Tuning a minibinder against a Thermotogota transcriptional repressor

The starting design is a 63-residue minibinder that lays its first and third helices against a transcriptional repressor from a Thermotogota bacterium. Every structure and outcome here comes from computation, and no binding has been measured.

Target sequence: MYKMTKIRREVLKVVSLSEQPTTAEDIHAALRGHANLASIYRALNWLEDMEYIKSVSFGSGPRYFFSKEKHYHFLLCKVCGKIQVIAECPLNTHINDFEKRYGFTVSDHVLYFRGVCKECKKRGKRRN

Starting binder: QRPLTKKEEKEHRLAVAASLDFLDAEEKTPAEARELIRRLERFPHSPAARMLIAELQEWLAQQ

Predicted complex (target, then binder):
């Protein structure tokens, strides 16, 4: 049903104010027990279906939610599964060139990098 | 449309949050609603902004 209930407004506010993608657990913590996880997931799914937010997931990791107008790329640690966002689009300057060269209209793209985060690199260094 | 600057992104976040707070507020004024609409109109490509403008306009029509 097309209606902005109180829980839907609360969840949208948390996602919209965040400078990084959020998980359902992050939202649950931000709401401080005003809503259970099941209610938060239902709100997130509705908000995504209405295209107010979008999500991404990587393998078996959690879904990350963010405002629909945001354009994020990710560094994914292959050891611990944490993400680091990249707010800038490294491909943005070339998209117009691709459209012209190939006669294509680009509506979206997916870009992320897999590697090892700073914390996991520290664990790999040992001193005897 | 061209990407928003960091300043514009912050302004968008604040306008959306303020509008959601307004809709939950017990006391509301038409002047507040009109100012929020003005702020949101700067972001015509934002689905959240378009939805909130519609909600605010509907509320205003009932006043």
């Amino acid at each position: 049903m097309y209606k902005m209930t109180k829980i839907r407004r609360e969840v949208l506010k948390v996602v919209s104010l965040s400078e990084q993608p959020t998980t359902a657990e992050d939202i649950h913590a931000a709401l401080r027990g005003h809503a259970n996880l099941a209610s938060i997931y239902r709100a997130l799914n509705w908000l995504e279906d209405m295209e107010y937010i979008k999500s991404v997931s990587f393998g078996s990791g959690p879904r990350y939610f963010f405002s629909k107008e945001k354009h994020y790329h990710f560094l994914l640690c292959k050891v611990c599964g944490k993400i680091q966002v990249i707010a800038e689009c490294p491909l943005n300057t070339h998209i117009n060139d691709f459209e012209k060269r190939y006669g294509f209209t680009v509506s979206d793209h997916v870009l992320y990098f897999r590697g090892v985060c700073k914390e996991c690199k520290k664990r790999g260094k040992r001193r005897n | 449309q061209r990407p928003l600057t960091k300043k514009e992104e912050k302004e968008h976040r604040l306008a959306v949050a303020a509008s959601l707070d307004f809709l939950d507020a017990e006391e509301k004024t038409p002047a507040e609603a009109r100012e929020l609409i003005r702020r949101l109109e700067r972001f015509p490509h934002s689905p959240a902004a378009r939805m909130l403008i519609a909600e605010l306009q509907e509320w205003l029509a009932q006043q």

On the binder's first helix, Leu20 rests against the target's Arg9, Leu12 and Lys13, while Glu9, Arg13, Asp21 and Asp24 form salt bridges with the target's Lys70, Glu19, Lys13 and Arg9, respectively. On the third helix, Pro47 and Met51 flank the target's Tyr52. Each round edits the parent, the best binder so far, and is judged against it.

Assume alanine 48 is changed to valine. Is binding predicted to drop? No, it is predicted to rise. On the third helix, alanine only grazes the target's Tyr52, whereas valine also reaches Leu12 and Glu69. The contacts are light, but the branched side chain probably fills a partly hydrophobic gap. Val48 is carried forward.

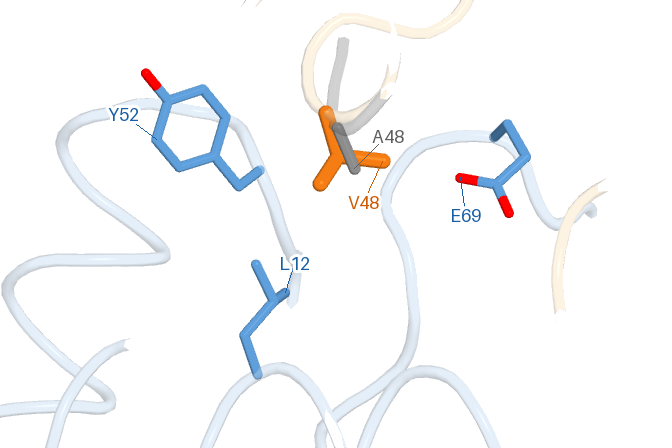
Alanine 48 to valine beside Leu12, Tyr52 and Glu69, with the old side chain gray, the new one orange and target residues blue. The close-ups each come from a single predicted structure, whose polar contacts are dashed; the text follows the consensus of the predictions, so the two can differ.

Is serine 46 to alanine favourable or unfavourable for predicted binding? Neither; it looks neutral. This loop residue settles more firmly against the target's Glu69, and the binder's Ala17 gains contact with target Lys13, but Pro47 loses its hold on target Tyr52. The serine hydroxyl seems dispensable, and the parent stands.

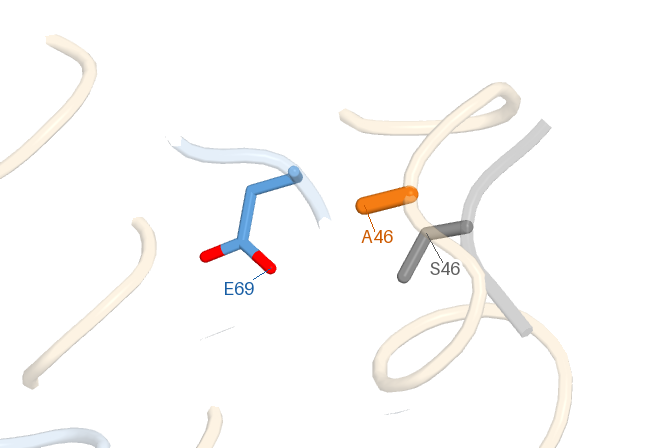
Serine 46 to alanine near the target's Glu69.

Is the glutamate 55 to glutamine variant predicted to bind less or more avidly than the parent? About equally. Removing this charge from the third helix turns a glancing contact with the target's Met4 into a fuller one, apparently too little to matter. Glu55 stays.

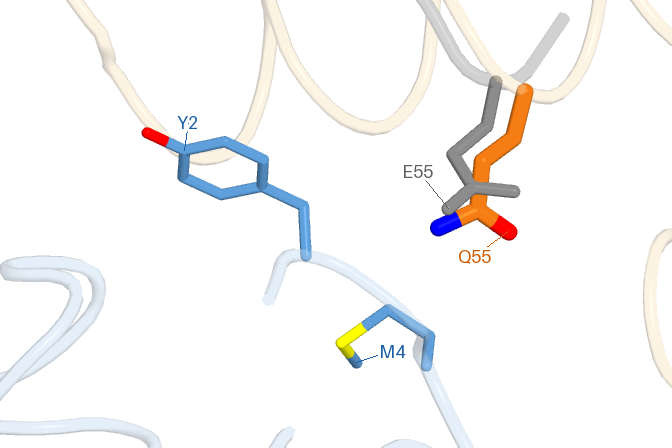
Glutamate 55 to glutamine with the target's Tyr2 and Met4.

Suppose arginine 13 becomes glycine. Is binding predicted to drop? No, it is predicted to rise. In the first helix, arginine lies against the target's Ser16 and Leu17 and pairs with Glu19, but also brings its positive charge close to Lys70. Glycine gives up the salt bridge, removes the repulsion and only skims Ser16 and Leu17.

Elsewhere, the binder's Lys6 gains hydrogen bonds to the target backbone at His71 and Ala87, and Glu9 gains one at His71, while Leu23 leaves target Arg9. Although glycine usually destabilises helices, shedding bulk here may let this one seat better. Gly13 joins Val48 in the parent.

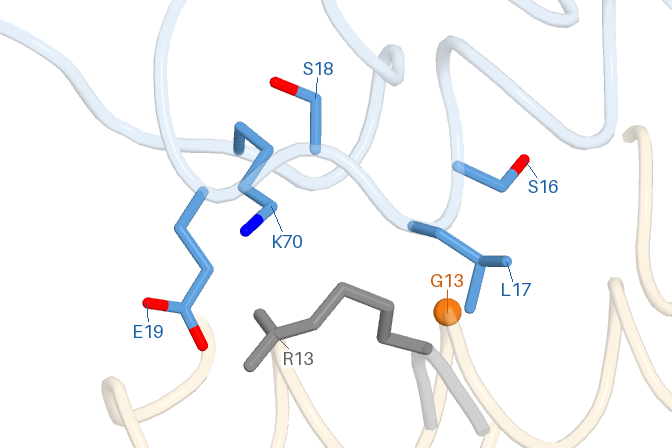
Arginine 13 to glycine among the target's Ser16, Leu17, Glu19 and Lys70.

Does leucine 14 to methionine help or hinder predicted binding? Neither. Both hydrophobic side chains merely brush the target's Leu17 from the edge of the first helix, so the edit is not kept.

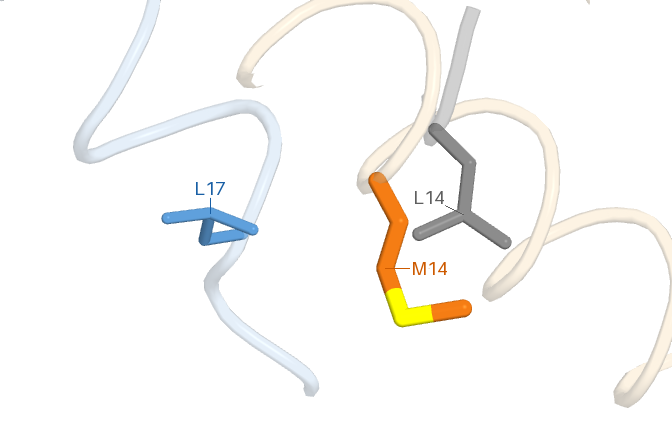
Leucine 14 to methionine near the target's Leu17.

With aspartate 24 changed to tyrosine, is predicted binding weaker or stronger? It is about the same. Late in the first helix, a ring lying against the target's Arg9 replaces the salt bridge. The binder's Glu55 gains contact with target Met1, while Lys6, Leu20 and Met51 lose links to target Ala87, Arg9 and Met4, respectively. Asp24 stays.

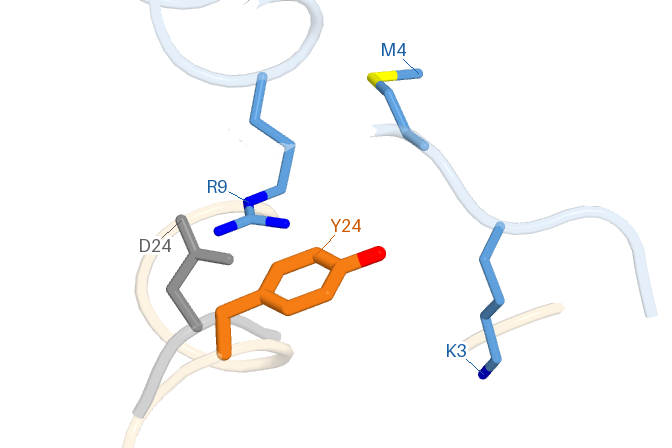
Aspartate 24 to tyrosine with the target's Lys3, Met4 and Arg9.

Assume alanine 17 is changed to serine. Is binding predicted to drop? No, it is predicted to stay level. This first-helix residue keeps its contact with the target's Leu17 and adds Lys13, while the binder's Lys6 loses its bond to target His71. A small polar group seems tolerated, but Ala17 remains.

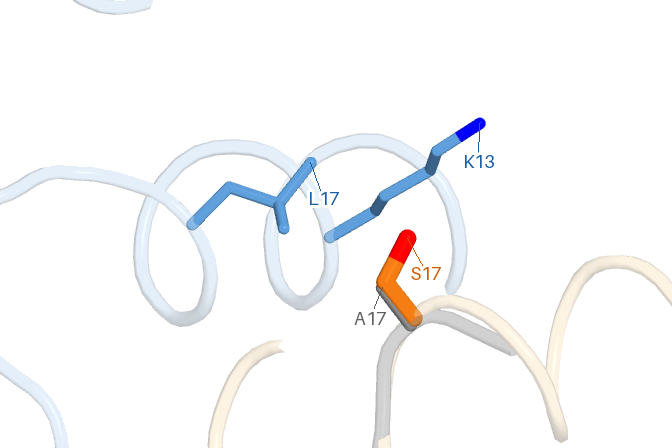
Alanine 17 to serine beside the target's Lys13 and Leu17.

Is proline 3 to leucine favourable or unfavourable in the predictions? It looks neutral. Proline, in the opening loop, has no lasting target contact. Leucine grazes the target's His71, Ile95 and Val106 through His109, probably too loosely to bury much surface. The parent is unchanged.

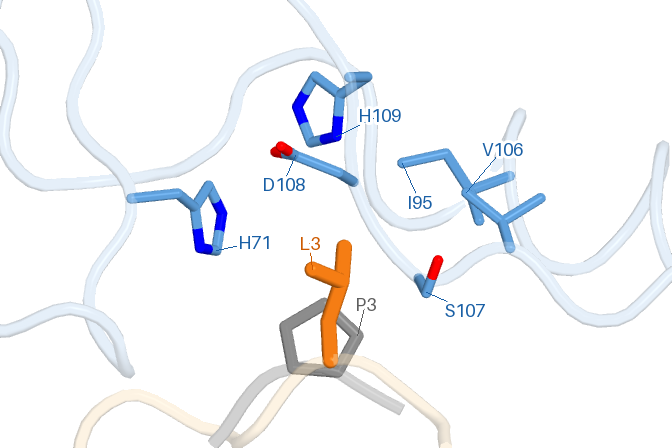
Proline 3 to leucine near the target's His71, Ile95 and Val106 through His109.

Is the lysine 6 to arginine variant expected to bind less or more avidly? About equally. Early in the first helix, either long, positive side chain bonds to the target backbone at His71 and Ala87. A new contact between the binder's Ala54 and target Met1 brings no evident benefit, so Lys6 stays.

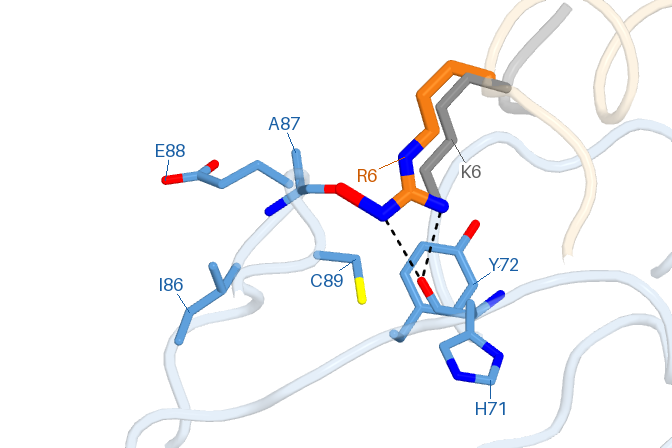
Lysine 6 to arginine with the target's His71, Tyr72 and Ile86 through Cys89.

Suppose lysine 10 becomes threonine. Is binding predicted to drop? No, it should hold level. Both residues only skim the target's Glu19 from the first helix, suggesting that the positive charge contributes little. The binder's Lys6 loses its bond to target Ala87, and the edit is set aside.

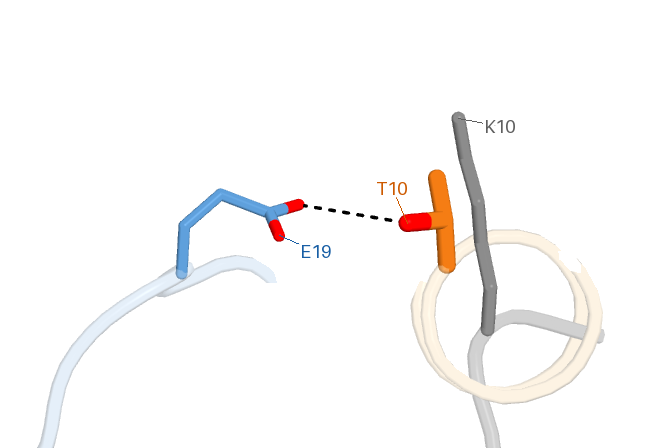
Lysine 10 to threonine near the target's Glu19.

Does aspartate 24 to glycine help or hinder predicted binding? Neither. The salt bridge with the target's Arg9 dwindles to a faint touch, perhaps at little cost because exposed charge pairs compete with water. The parent keeps Asp24.

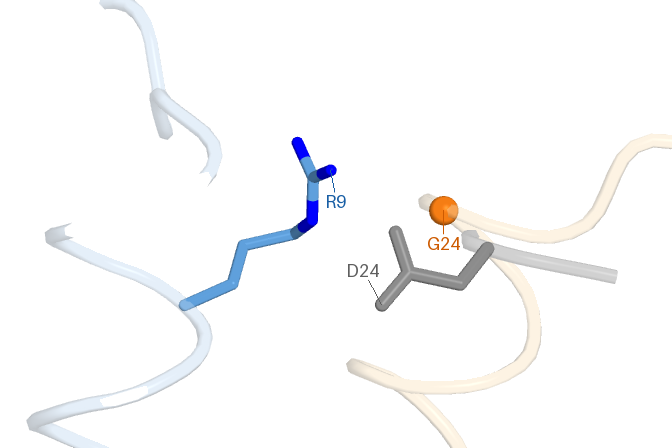
Aspartate 24 to glycine beside the target's Arg9.

Is the glycine 13 to leucine variant predicted to bind less or more avidly? Far less avidly. Leucine presses against the target's Ser16, and the binder's Leu23 returns to target Arg9. Meanwhile, Lys6 loses its bonds to target His71 and Ala87, and Glu9 loses contact with target Lys70. Leucine is uncharged, so repulsion cannot be the whole story at this position. More likely, bulk displaces the helix, and arginine may partly offset that through its flexibility and salt bridge. Gly13 stays.

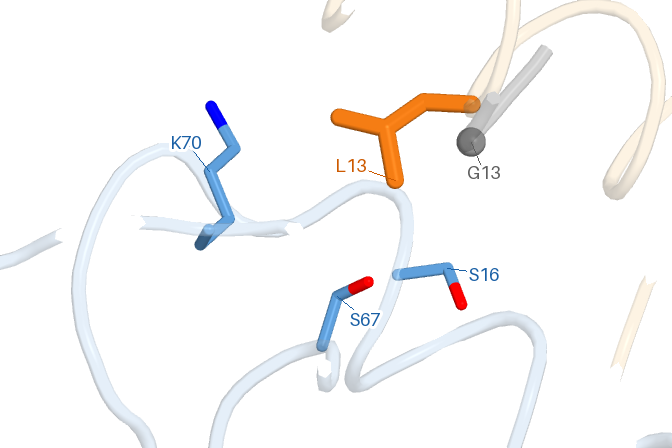
Glycine 13 to leucine among the target's Ser16, Ser67 and Lys70.

Assume leucine 14 is changed to arginine. Is binding predicted to drop? No, it is predicted to stay level. Arginine brushes the target's Leu17 just as leucine and methionine do, suggesting an exposed position that tolerates charge. Leu14 remains.

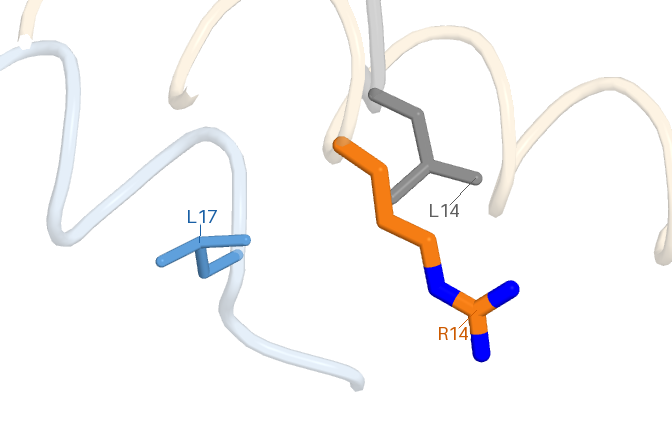
Leucine 14 to arginine near the target's Leu17.

Is leucine 23 to histidine favourable or unfavourable for predicted binding? Neither. Leucine, late in the first helix, has no persistent target contact in this parent. Histidine meets the target's Arg9 and hydrogen-bonds to it, but that may merely replace a bond to water. The edit is not adopted.

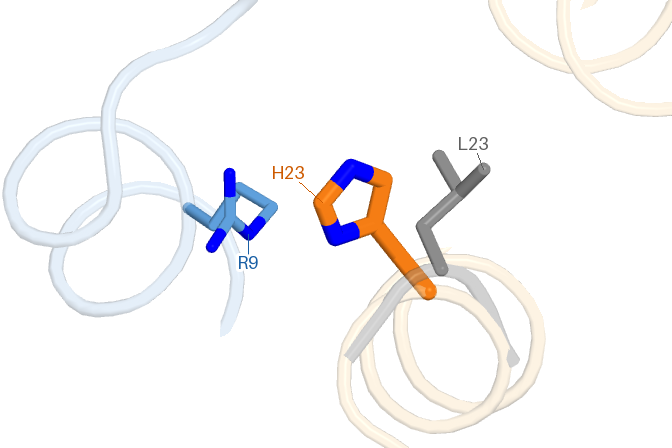
Leucine 23 to histidine beside the target's Arg9.

With aspartate 24 changed to glutamine, is predicted binding weaker or stronger? Much the same. The neutral amide lies against the target's Arg9 and hydrogen-bonds to it in place of the salt bridge, while the binder's Lys6 loses its bond to target Ala87. As with tyrosine and glycine, the charge seems optional. Asp24 stays.

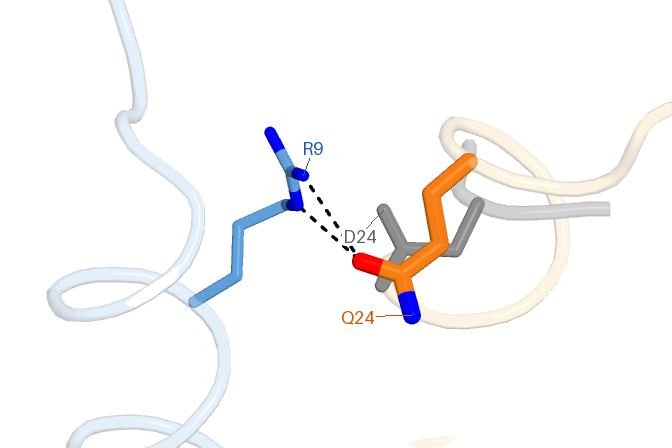
Aspartate 24 to glutamine beside the target's Arg9.

Suppose glutamine 1 becomes asparagine. Is binding predicted to drop? No, it should stay level. At the binder's tip, the shorter amide gives up a slight contact with the target's Ser107, and Lys6 again loses its bond to target Ala87. The parent stands.

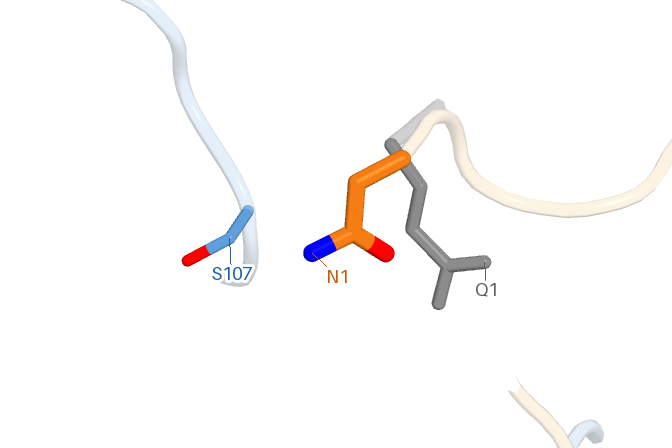
Glutamine 1 to asparagine near the target's Ser107.

Does glutamine 1 to methionine help or hinder predicted binding? Neither. Methionine rests against the target's Ser107 and forms a backbone-to-backbone hydrogen bond with Val106, while the binder's Lys6 loses its bonds to target His71 and Ala87. These changes may cancel, though they also suggest that losing the Lys6 bonds cannot alone explain leucine's cost at position 13. Gln1 stays.

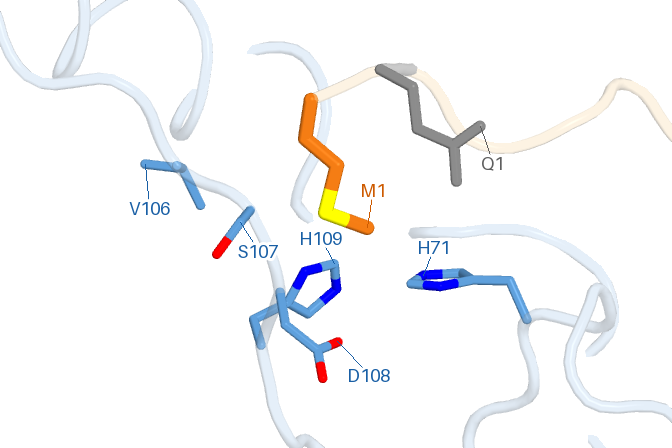
Glutamine 1 to methionine, with the old binder laid onto the new pose, near the target's His71 and Val106 through His109.

The best design overall combines alanine 48 to valine with arginine 13 to glycine. It is predicted to bind far better than the start, with a confidently modelled interface.

Final binder: QRPLTKKEEKEHGLAVAASLDFLDAEEKTPAEARELIRRLERFPHSPVARMLIAELQEWLAQQ

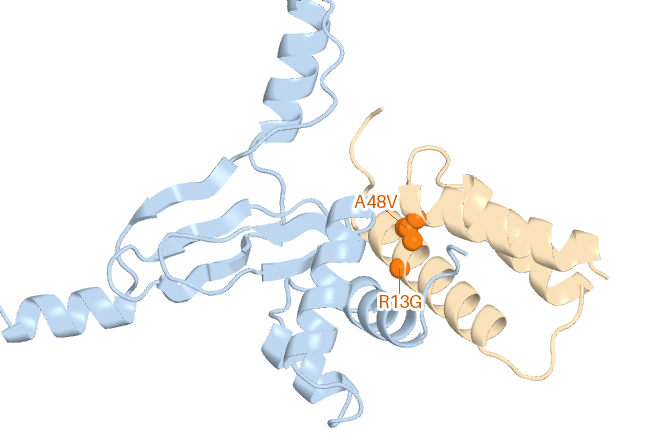
The final complex, with the target pale blue, the binder pale orange and side chains that differ from the start shown as orange spheres.

Against this target, the predictions favour a hydrophobic face with room for the first helix to sit close. The binder's Val16, Ala17 and Leu20 cover the target helix from Arg9 to Leu17, while Pro47, Val48 and Met51 gather around target Tyr52. Position 48 prefers valine's modest branched bulk to alanine, and position 17 accepts small alanine or serine. Around this face, a long, positive residue at 6 and Glu9 reach the target backbone at His71, Leu4, His12 and Ser46 meet target Glu69, and Asp21 pairs with target Lys13. Many of these positions are unedited, so their roles are inferred from structure alone.

Above all, the predictions favour glycine at binder position 13 and disfavour bulk there, and perhaps also positive charge so near the target's Lys70. Positions 14 and 24 tolerate varied chemistry, and extra contacts from positions 1, 3, 23 and 55 bring no predicted gain.